The starting design was a 69-residue minibinder that laid two helices against a universal stress protein from Haloplanus.

Target sequence: MVQRMLVTALVPAAETDEAVSAARCTFDRLVGFGTREPVFESYAMFDHETVSRDRWGDWPPATRVRTEPGASLLERQWAETLTAFLDRLEQLCDALRAHSSLDLMGDAGDVRRVCAELGATEGPTIYVYDQYGLGIRHRNRLDAVLGQDEQVWIVPAEVRY

Starting binder: MLSEAEERAESKEDLREELIELAREFGDFFDRVERFRRYDSDDEFSDRAEETFEDEKQDLIKIIDLLEQ

Predicted structure:
């Protein structure tokens, strides 16, 4: 079954149209345009009618990340990223405690998948991406992106995977 | 000088980064064990591989416990 999630790109830009164009390049990379393997099947940005506003809210196509509603959107997406990380952490711990090493060596079960998701830089556990399509998983990396000299915009998209 | 809360937050971020690194290494460990199992099926290899696996598993559990404190 196809799943959907709301993701965001943090892109430097001088104004709204530039931010939308930069983020489109980011999301194009994530769906496999160019030489990159696809992470998501497809995306829809909030400049188009096909995005599910009733599910995700009615967000602007792009917002300066330090202004509302951009700051609230970032806060939401960061909380989702941390929640997904903590959920995977709990799953990993439960599986490691529930099974002997010999059992896991013969049948990794979910442990292999969860380890891969904890280490992933993109995919369904990542809700915030930089302009290059790399997932942001750490607070210090987020702060570095937000602290750059250029004005940073947050651009939402619905992705299918 | 950092406050106690700031020092705790920095320590947890360091542990989170360590956990991510160990989880990647642990995930890769399954590929290494499968490769060795294909080429060497003696009991001595299996015992050493299991001991190494158990050590890595316990390291992950310890880091997770520290992060949850």
């Amino acid at each position: 079954m196809v799943q959907r999630m709301l993701v965001t790109a943090l892109v430097p830009a001088a104004e709204t149209d530039e931010a939308v164009s930069a983020a489109r390049c980011t999301f194009d990379r994530l769906v496999g345009f160019g030489t990159r393997e696809p992470v998501f099947e497809s995306y829809a940005m909030f400049d188009h009618e096909t995005v599910s506003r009733d599910r995700w809210g009615d967000w602007p196509p792009a917002t300066r990340v330090r202004t509302e509603p951009g700051a609230s959107l970032l806060e939401r997406q960061w909380a989702e990223t941390l929640t997904a990380f903590l959920d995977r952490l709990e799953q990993l711990c439960d599986a490691l405690r529930a099974h002997s090493s010999l059992d896991l060596m013969g049948d990794a079960g979910d442990v292999r998948r969860v380890c891969a998701e904890l280490g992933a830089t993109e995919g369904p556990t990542i809700y915030v991406y930089d302009q290059y399509g790399l997932g942001i998983r750490h607070r210090n990396r987020l702060d570095a992106v937000l602290g750059q000299d250029e004005q940073v915009w947050i651009v939402p998209a619905e992705v299918r995977y | 000088m950092l406050s106690e809360a700031e020092e705790r937050a920095e320590s947890k971020e360091d542990l989170r980064e360590e956990l991510i690194e160990l989880a990647r290494e642990f995930g890769d460990f399954f590929d290494r064990v499968e490769r060795f199992r294909r080429y060497d099926s003696d009991d001595e290899f299996s015992d050493r591989a299991e001991e190494t696996f158990e050590d890595e598993k316990q390291d992950l559990i310890k880091i997770i416990d520290l992060l949850e404190q």

On binder helix 1, Arg16, Leu19 and Ile20 gathered around target Phe85, while Phe26 and Phe30 lay near target Val111 and Arg112. Helix 2 ran from target Met105 past Leu96 to Leu89. All structures and outcomes described here were computed from models of the interface, and none was measured. Each candidate was compared with the parent sequence, meaning the best design up to that point.

Ile20→Leu + Leu67→Met appeared to impair predicted binding. In the parent sequence, Ile20 rested against target Phe85 and Arg137, and Leu67, at the end of helix 2, grazed target Leu89. Both mutations preserved hydrophobic character, but the candidate could not be placed reliably on the target, so there were no new contacts to explain the loss.

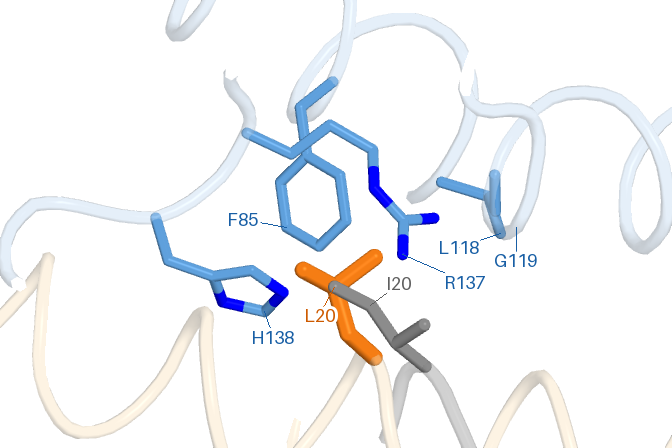
Ile20→Leu near target Phe85, Arg137 and His138, with the old side chain gray, the new one orange and target residues blue. Only one of the repeated predictions is pictured each time, with dashes for its possible hydrogen bonds; a bond that most other predictions lack is treated as absent in the text.

If Glu13→Ile + Leu19→Glu were made, binding would be expected to suffer. Glu13 had hydrogen-bonded to the backbone of target Arg139, and Leu19 had sat against target Phe85 and Leu89. No dependable pose emerged. Removing a hydrogen-bonding group and putting a charge against a greasy patch were both plausible causes.

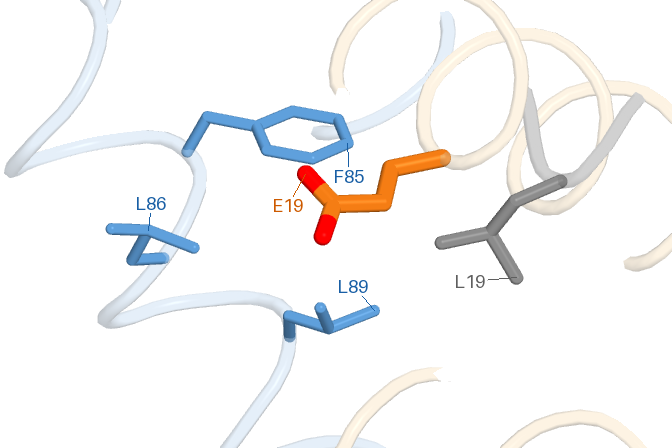
Leu19→Glu, overlaid on the earlier design's pose, beside target Phe85, Leu86 and Leu89.

In a word, the prediction for Leu60→Met + Ile61→Leu was better. Both helix 2 positions stayed on target Leu96, although position 61 let go of target Arg97. On helix 1, Ile20 reached target Gly119 and Ala23 left target Leu118. Flexible methionine and a differently branched neighbor may have fitted more comfortably around the target leucine. Both mutations entered the parent sequence.

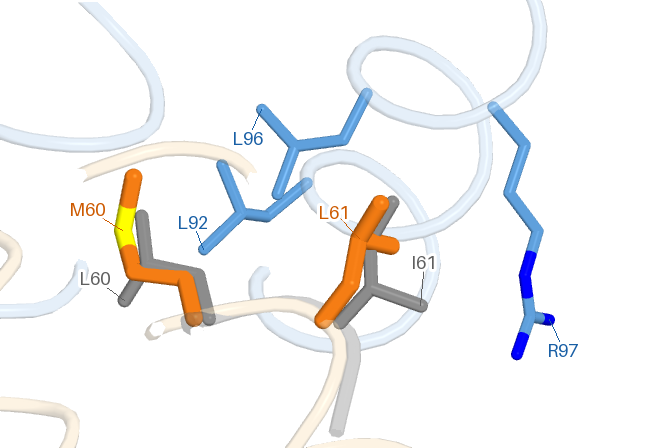
Leu60→Met + Ile61→Leu beside target Leu92, Leu96 and Arg97.

Our model suggested that Gly27→Lys + Phe30→Gln enhanced recognition of the target. Gly27, in helix 1, had no steady partner, whereas lysine lay along target Arg112 and Ala116. Phe30 had covered target Leu104, Met105, Asp107, Val111 and Arg112; glutamine kept the Arg112 contact and hydrogen-bonded to the backbone of Leu104, a residue that binder Phe26 now touched too. An amide can satisfy exposed backbone as a phenyl ring cannot, and replacing glycine usually steadies a helix, so either mutation could have helped. Both were carried forward.

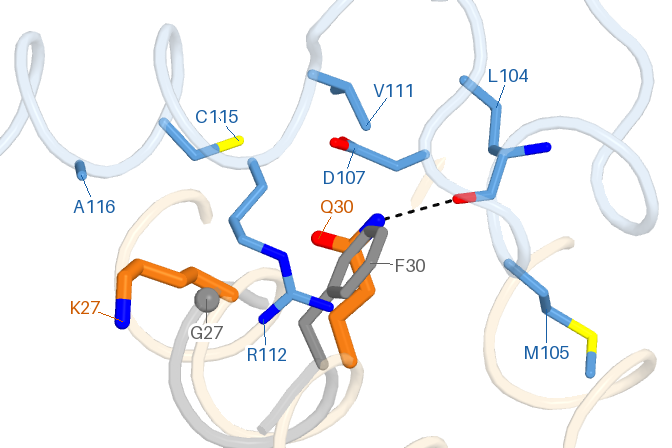
Gly27→Lys + Phe30→Gln among target Leu104, Met105, Arg112 and Ala116.

The expected effect of Glu54→Leu + Leu61→Met on affinity was detrimental. Leu54 still touched target Ser101 but could not make the glutamate's hydrogen bond. Met61 extended from target Leu96 to Arg97, while binder Asp65 lost its salt bridge to that arginine. These polar losses on helix 2 may have outweighed new helix 1 contacts with target Leu118 and Gly119.

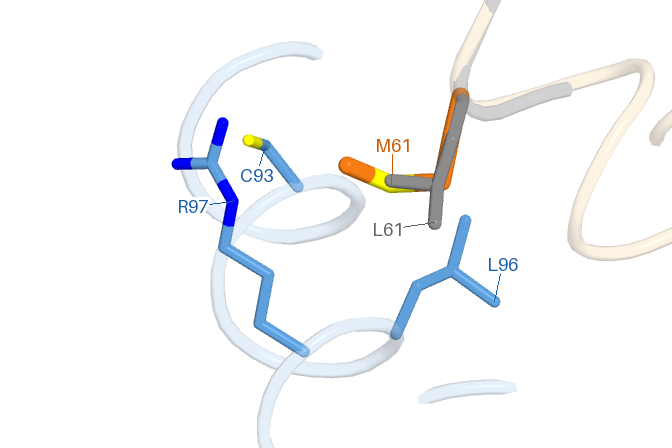
Leu61→Met beside target Cys93, Leu96 and Arg97.

What Ile20→Trp + Leu67→Phe did, basically, was reduce modelled binding. Tryptophan kept target Phe85, added Arg137 and His138, and hydrogen-bonded to the Leu118 backbone, while Phe67 settled on target Leu86 and Leu89. Elsewhere, Phe26 lost target Val111 and Lys57 lost target Leu104. Bulky rings at one end may have disturbed the seating of the rest.

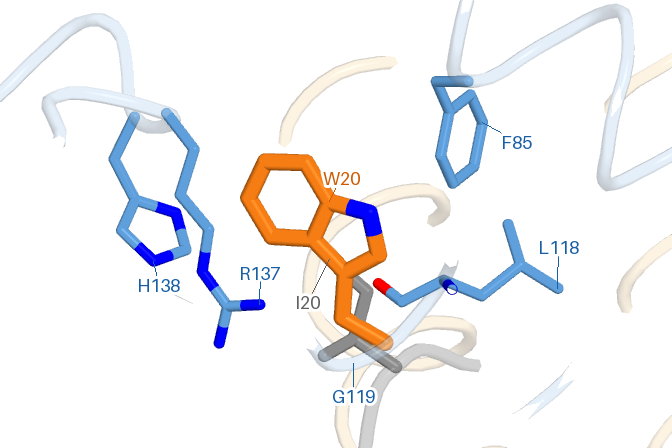
Ile20→Trp among target Phe85, Leu118, Arg137 and His138.

Val33→Phe + Arg37→Trp + Leu61→Ile appeared to weaken computed binding. Phe33 leaned on target Met105, which valine had only brushed, but Trp37, like the arginine before it, found no stable partner. Ile61 remained on target Leu96. Leu19 lost target Leu118 and Glu50 lost target Leu102, small shifts that did not clearly explain the result.

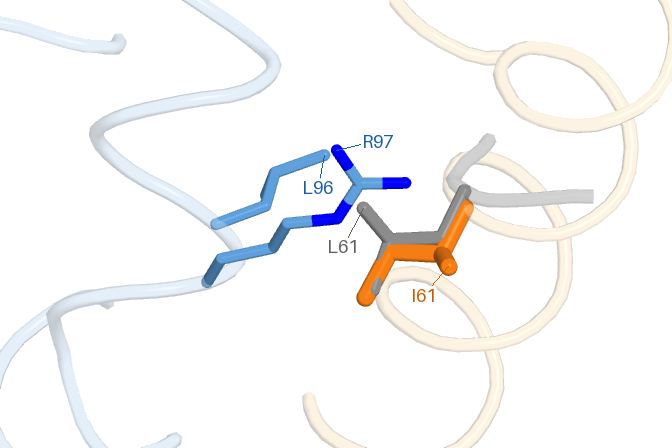
Leu61→Ile next to target Leu96 and Arg97.

If Glu50→Asp + Asp65→Ser were made, binding would, by prediction, be severely compromised. On helix 2, Glu50 had lain across target Leu102 and Met105; the shorter aspartate instead hydrogen-bonded to target Ser101 and the Leu102 backbone. Ser65 gave up the salt bridge with target Arg97 and gained nothing steady. The new hydrogen bonds apparently did not repay the lost packing and charge pairing.

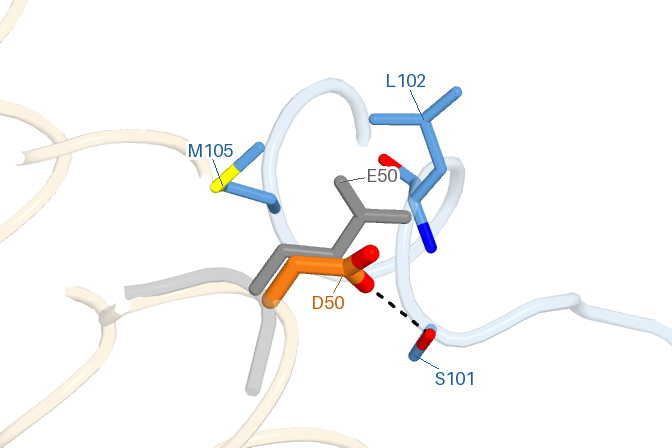
Glu50→Asp beside target Ser101, Leu102 and Met105.

Summed up briefly, the prediction for Arg16→Met + Ile20→Tyr + Lys57→Ser was far worse. Met16 and Tyr20 both retained target Phe85, and the tyrosine spread onto target Leu118, Arg137 and His138. Lys57, however, had reached from helix 2 to hydrogen-bond with the backbones of target Leu96 and His99 while lying against Leu96 and Leu104. Serine hardly reached that surface, a likely cost, though one not tested alone.

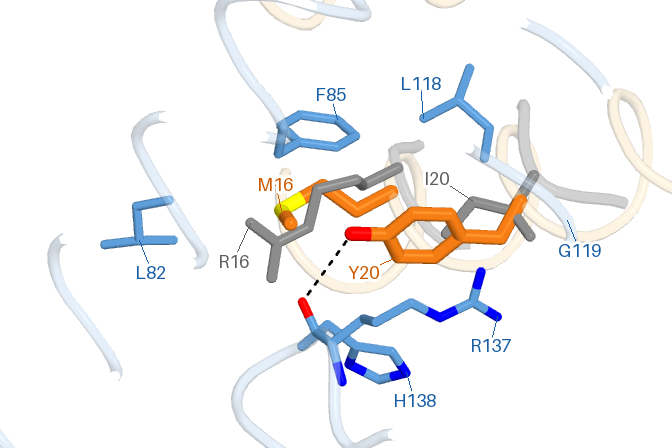
Arg16→Met + Ile20→Tyr near target Leu82, Phe85, Leu118 and His138.

Our model suggested that Lys27→Gly + Gln30→Arg greatly hindered recognition. Returning to glycine removed the contacts with target Arg112 and Ala116. Arg30 hydrogen-bonded to the backbone of target Met105 instead of Leu104 and brought its positive charge close to target Arg112. Repulsion, lost packing and a looser helix could all have contributed.

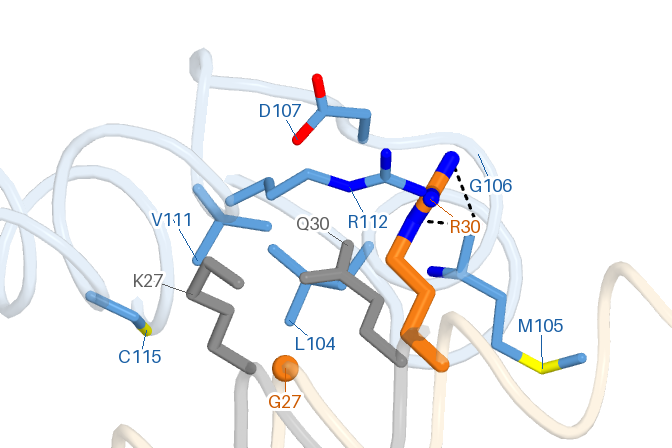
Lys27→Gly + Gln30→Arg among target Leu104, Met105, Asp107 and Arg112.

The predicted effect of Glu17→Asp + Asp31→Glu + Phe53→Leu on affinity was beneficial. Glu17 had hydrogen-bonded to target His138; the shorter Asp17 stayed against that residue and bonded to the loop backbone at target Arg139 and Asn140. Glu31 rested against target Arg112 in place of the earlier salt bridge, and Leu53 touched target Leu104 as well as Met105. Binder Arg16 also gained target Leu82, and Leu19 gained target Phe85. A closer fit to the loop was one plausible reason, but the mutations shared the credit, and all three joined the parent sequence.

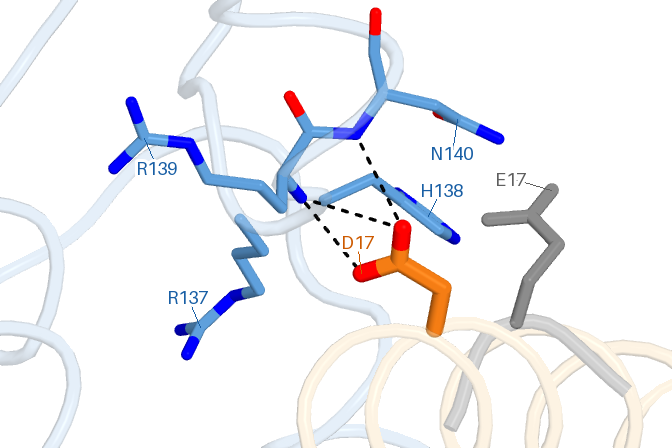
Glu17→Asp beside target His138, Arg139 and Asn140.

What Glu13→Asp + Glu50→His did, basically, was leave predicted binding about as it was. Asp13 still touched target Arg139. His50 preserved the hydrogen bond to target Ser101 and the contact with Met105, losing Leu102, while binder Glu54 regained a hydrogen bond to the same serine. The exchange seemed roughly even, and the parent sequence was retained.

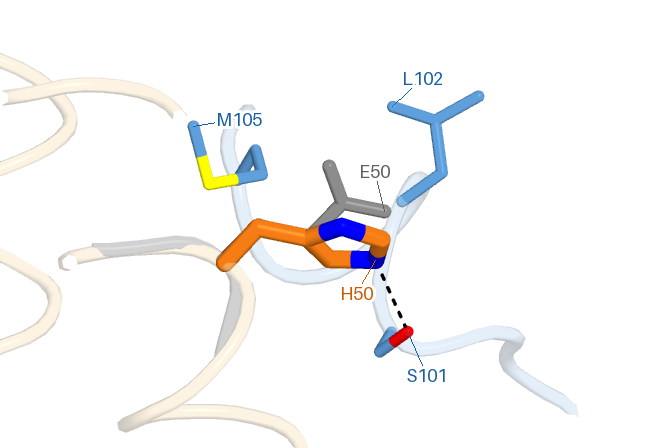
Glu50→His next to target Ser101, Leu102 and Met105.

Glu13→Asp + Glu31→Asp + Glu50→His appeared to impair modelled binding sharply. This candidate differed from the previous one only at position 31, which isolated the shorter acid as costly in this background. Asp31 formed a salt bridge with target Arg112, but binder Gln30 lost its hydrogen bond to that arginine. His50 no longer bonded to target Ser101, and Asp13 only skimmed target His138 and Arg139. The salt bridge may have come at the expense of the surrounding fit.

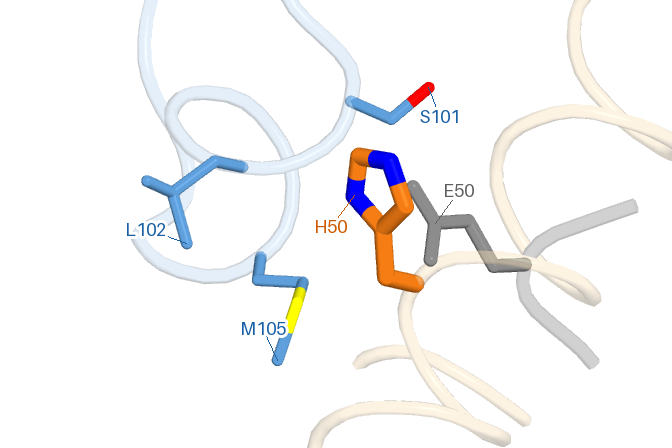
Glu50→His with target Ser101, Leu102 and Met105.

If Ile20→His + Phe26→Leu were made, binding would be expected to fall steeply. Ile20 had nestled among target Phe85, Arg137 and His138, and Phe26 among target Leu104, Val111 and Cys115. The candidate had no trustworthy placement, so it could only be inferred that added polarity at one site or lost bulk at the other undermined helix 1's packing.

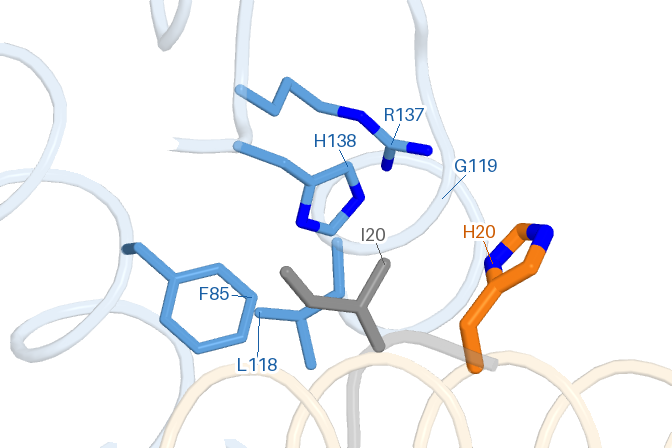
Ile20→His near target Phe85, Arg137 and His138.

In two words, the computed verdict on Arg16→Thr + Phe26→Met was much worse. Thr16 touched target His138 instead of Leu82 and Phe85. Met26 kept target Leu104 but lost Val111 and Cys115, and binder Asp17 lost its bond to the target Arg139 backbone. Neither replacement seemed able to cover the hydrophobic surface its predecessor had.

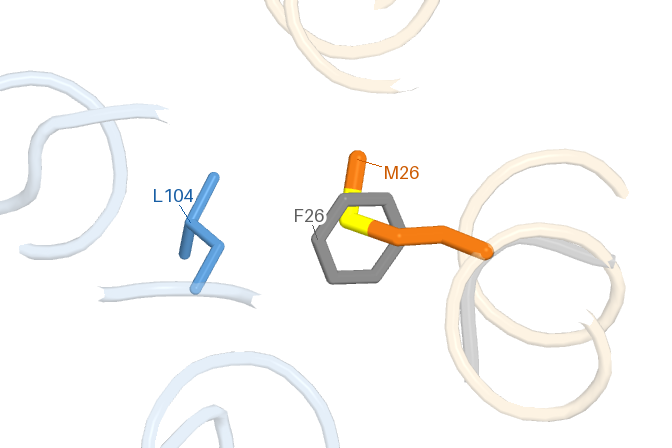
Phe26→Met beside target Leu104, with the old binder overlaid on the new pose.

Our model suggested that Glu13→Thr + Arg16→Trp + Glu34→Arg hindered recognition. Thr13 stayed on target Arg139, and Trp16 added target Arg137 and His138 to Leu82 and Phe85. Its neighbor Asp17, though, lost its hydrogen bonds to the target loop backbone. Farther along helix 1, Arg34 replaced a salt bridge to target Arg112 with a like charge. Either loss might have outweighed the extra aromatic contact.

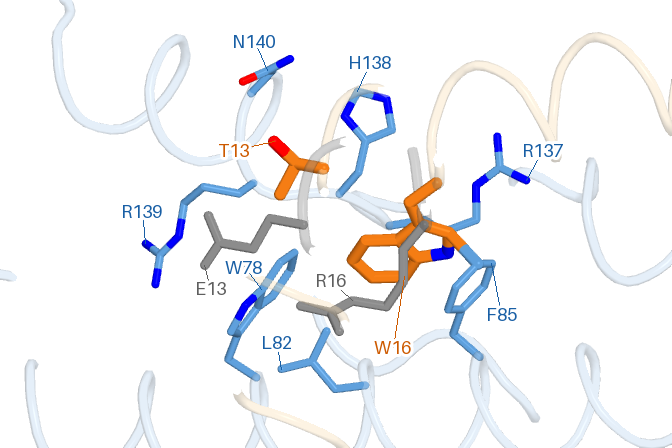
Glu13→Thr + Arg16→Trp among target Leu82, Phe85, His138 and Arg139.

The expected effect of Glu21→Arg + Glu31→Asp + Glu50→His on affinity was strongly detrimental. Glu21, on helix 1, had hydrogen-bonded to target His138, whereas arginine found no lasting contact. Asp31 again paired with target Arg112, and His50 retained only target Leu102. Because the suspect Asp31 was present, the cost of Arg21 itself remained unclear.

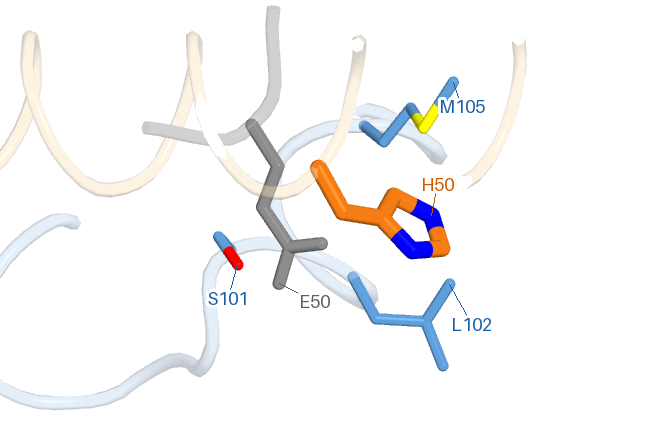
Glu50→His shown against target Ser101, Leu102 and Met105.

What Glu31→Asp + Glu50→His did, basically, was greatly reduce predicted binding, so a large loss did not require a mutation at position 13 or 21. Asp31 made its salt bridge with target Arg112, while His50 lost target Met105 and the Ser101 hydrogen bond. Binder Asp17 bonded to target His138 instead of the Arg139 and Asn140 backbone, suggesting an effect that spread along the interface.

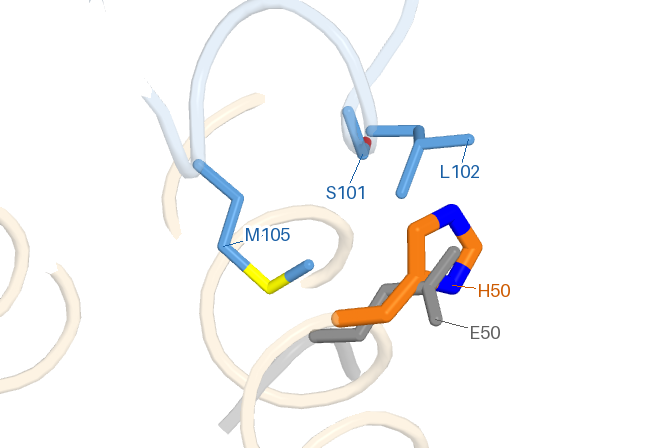
Glu50→His near target Ser101, Leu102 and Met105.

Gln30→Glu + Glu54→Tyr appeared to impair computed binding. Gln30 had hydrogen-bonded to target Arg112 and the backbones of Leu104 and Gly106. Glutamate made a salt bridge with the arginine but lost the backbone bonds, probably because a carboxylate has no hydrogen to donate. Tyr54 simply stayed against target Ser101, and its share in the result was unknown.

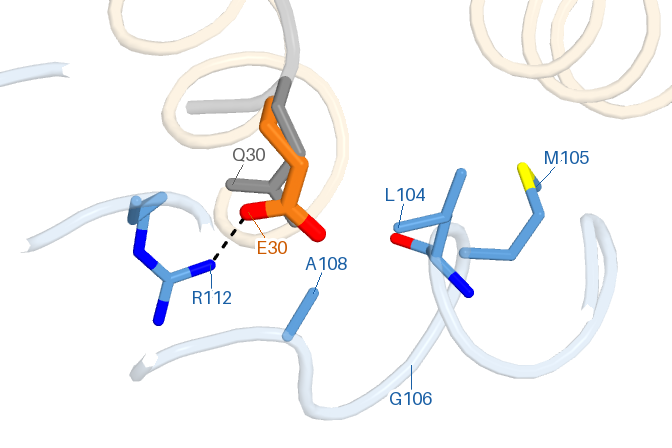
Gln30→Glu among target Leu104, Gly106, Ala108 and Arg112.

The best design overall carried Glu17→Asp + Gly27→Lys + Phe30→Gln + Asp31→Glu + Phe53→Leu + Leu60→Met + Ile61→Leu. It was predicted to bind far better than the start, with a confidently modelled interface.

Final binder: MLSEAEERAESKEDLRDELIELAREFKDFQERVERFRRYDSDDEFSDRAEETLEDEKQDMLKIIDLLEQ

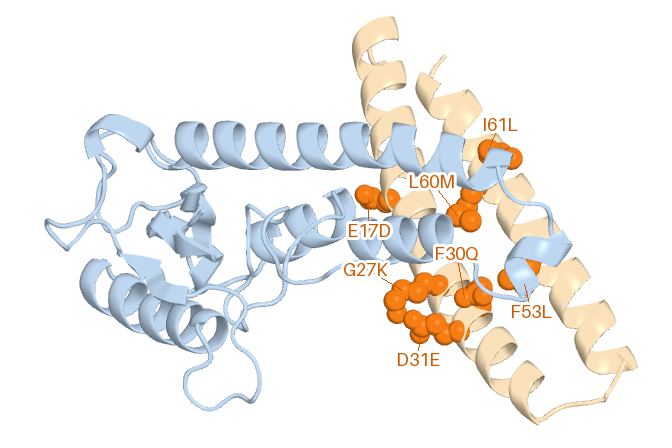
The whole final complex, with the target pale blue, the binder pale orange and side chains that differ from the start as orange spheres.

Taken together, the predictions favored a hydrophobic core of well-fitted side chains: binder Leu19, Ile20 and the long stem of Arg16 around target Phe85; aromatic Phe26 against target Leu104, Val111 and Cys115; Leu53 on target Leu104 and Met105; and Met60 and Leu61 on target Leu96. Around that core they favored polar groups able to reach the target's backbone, namely a short acid at 17, an amide at 30 and a long lysine at 57. Near target Arg112 they preferred binder Lys27 and glutamates at 31 and 34, and opposite target Arg97, an acid at 65.

The predictions disfavored candidates that put arginine at binder position 30 or 34, placed a charge at 19, cut residue 57 or 65 back to serine, or replaced Arg16, Ile20 or Phe26, even with rings that touched more of the target. Most of these preferences came from combined mutations and remained inferences. The best isolated was for glutamate over aspartate at 31, where the longer side chain was favored even though the shorter one made the salt bridge.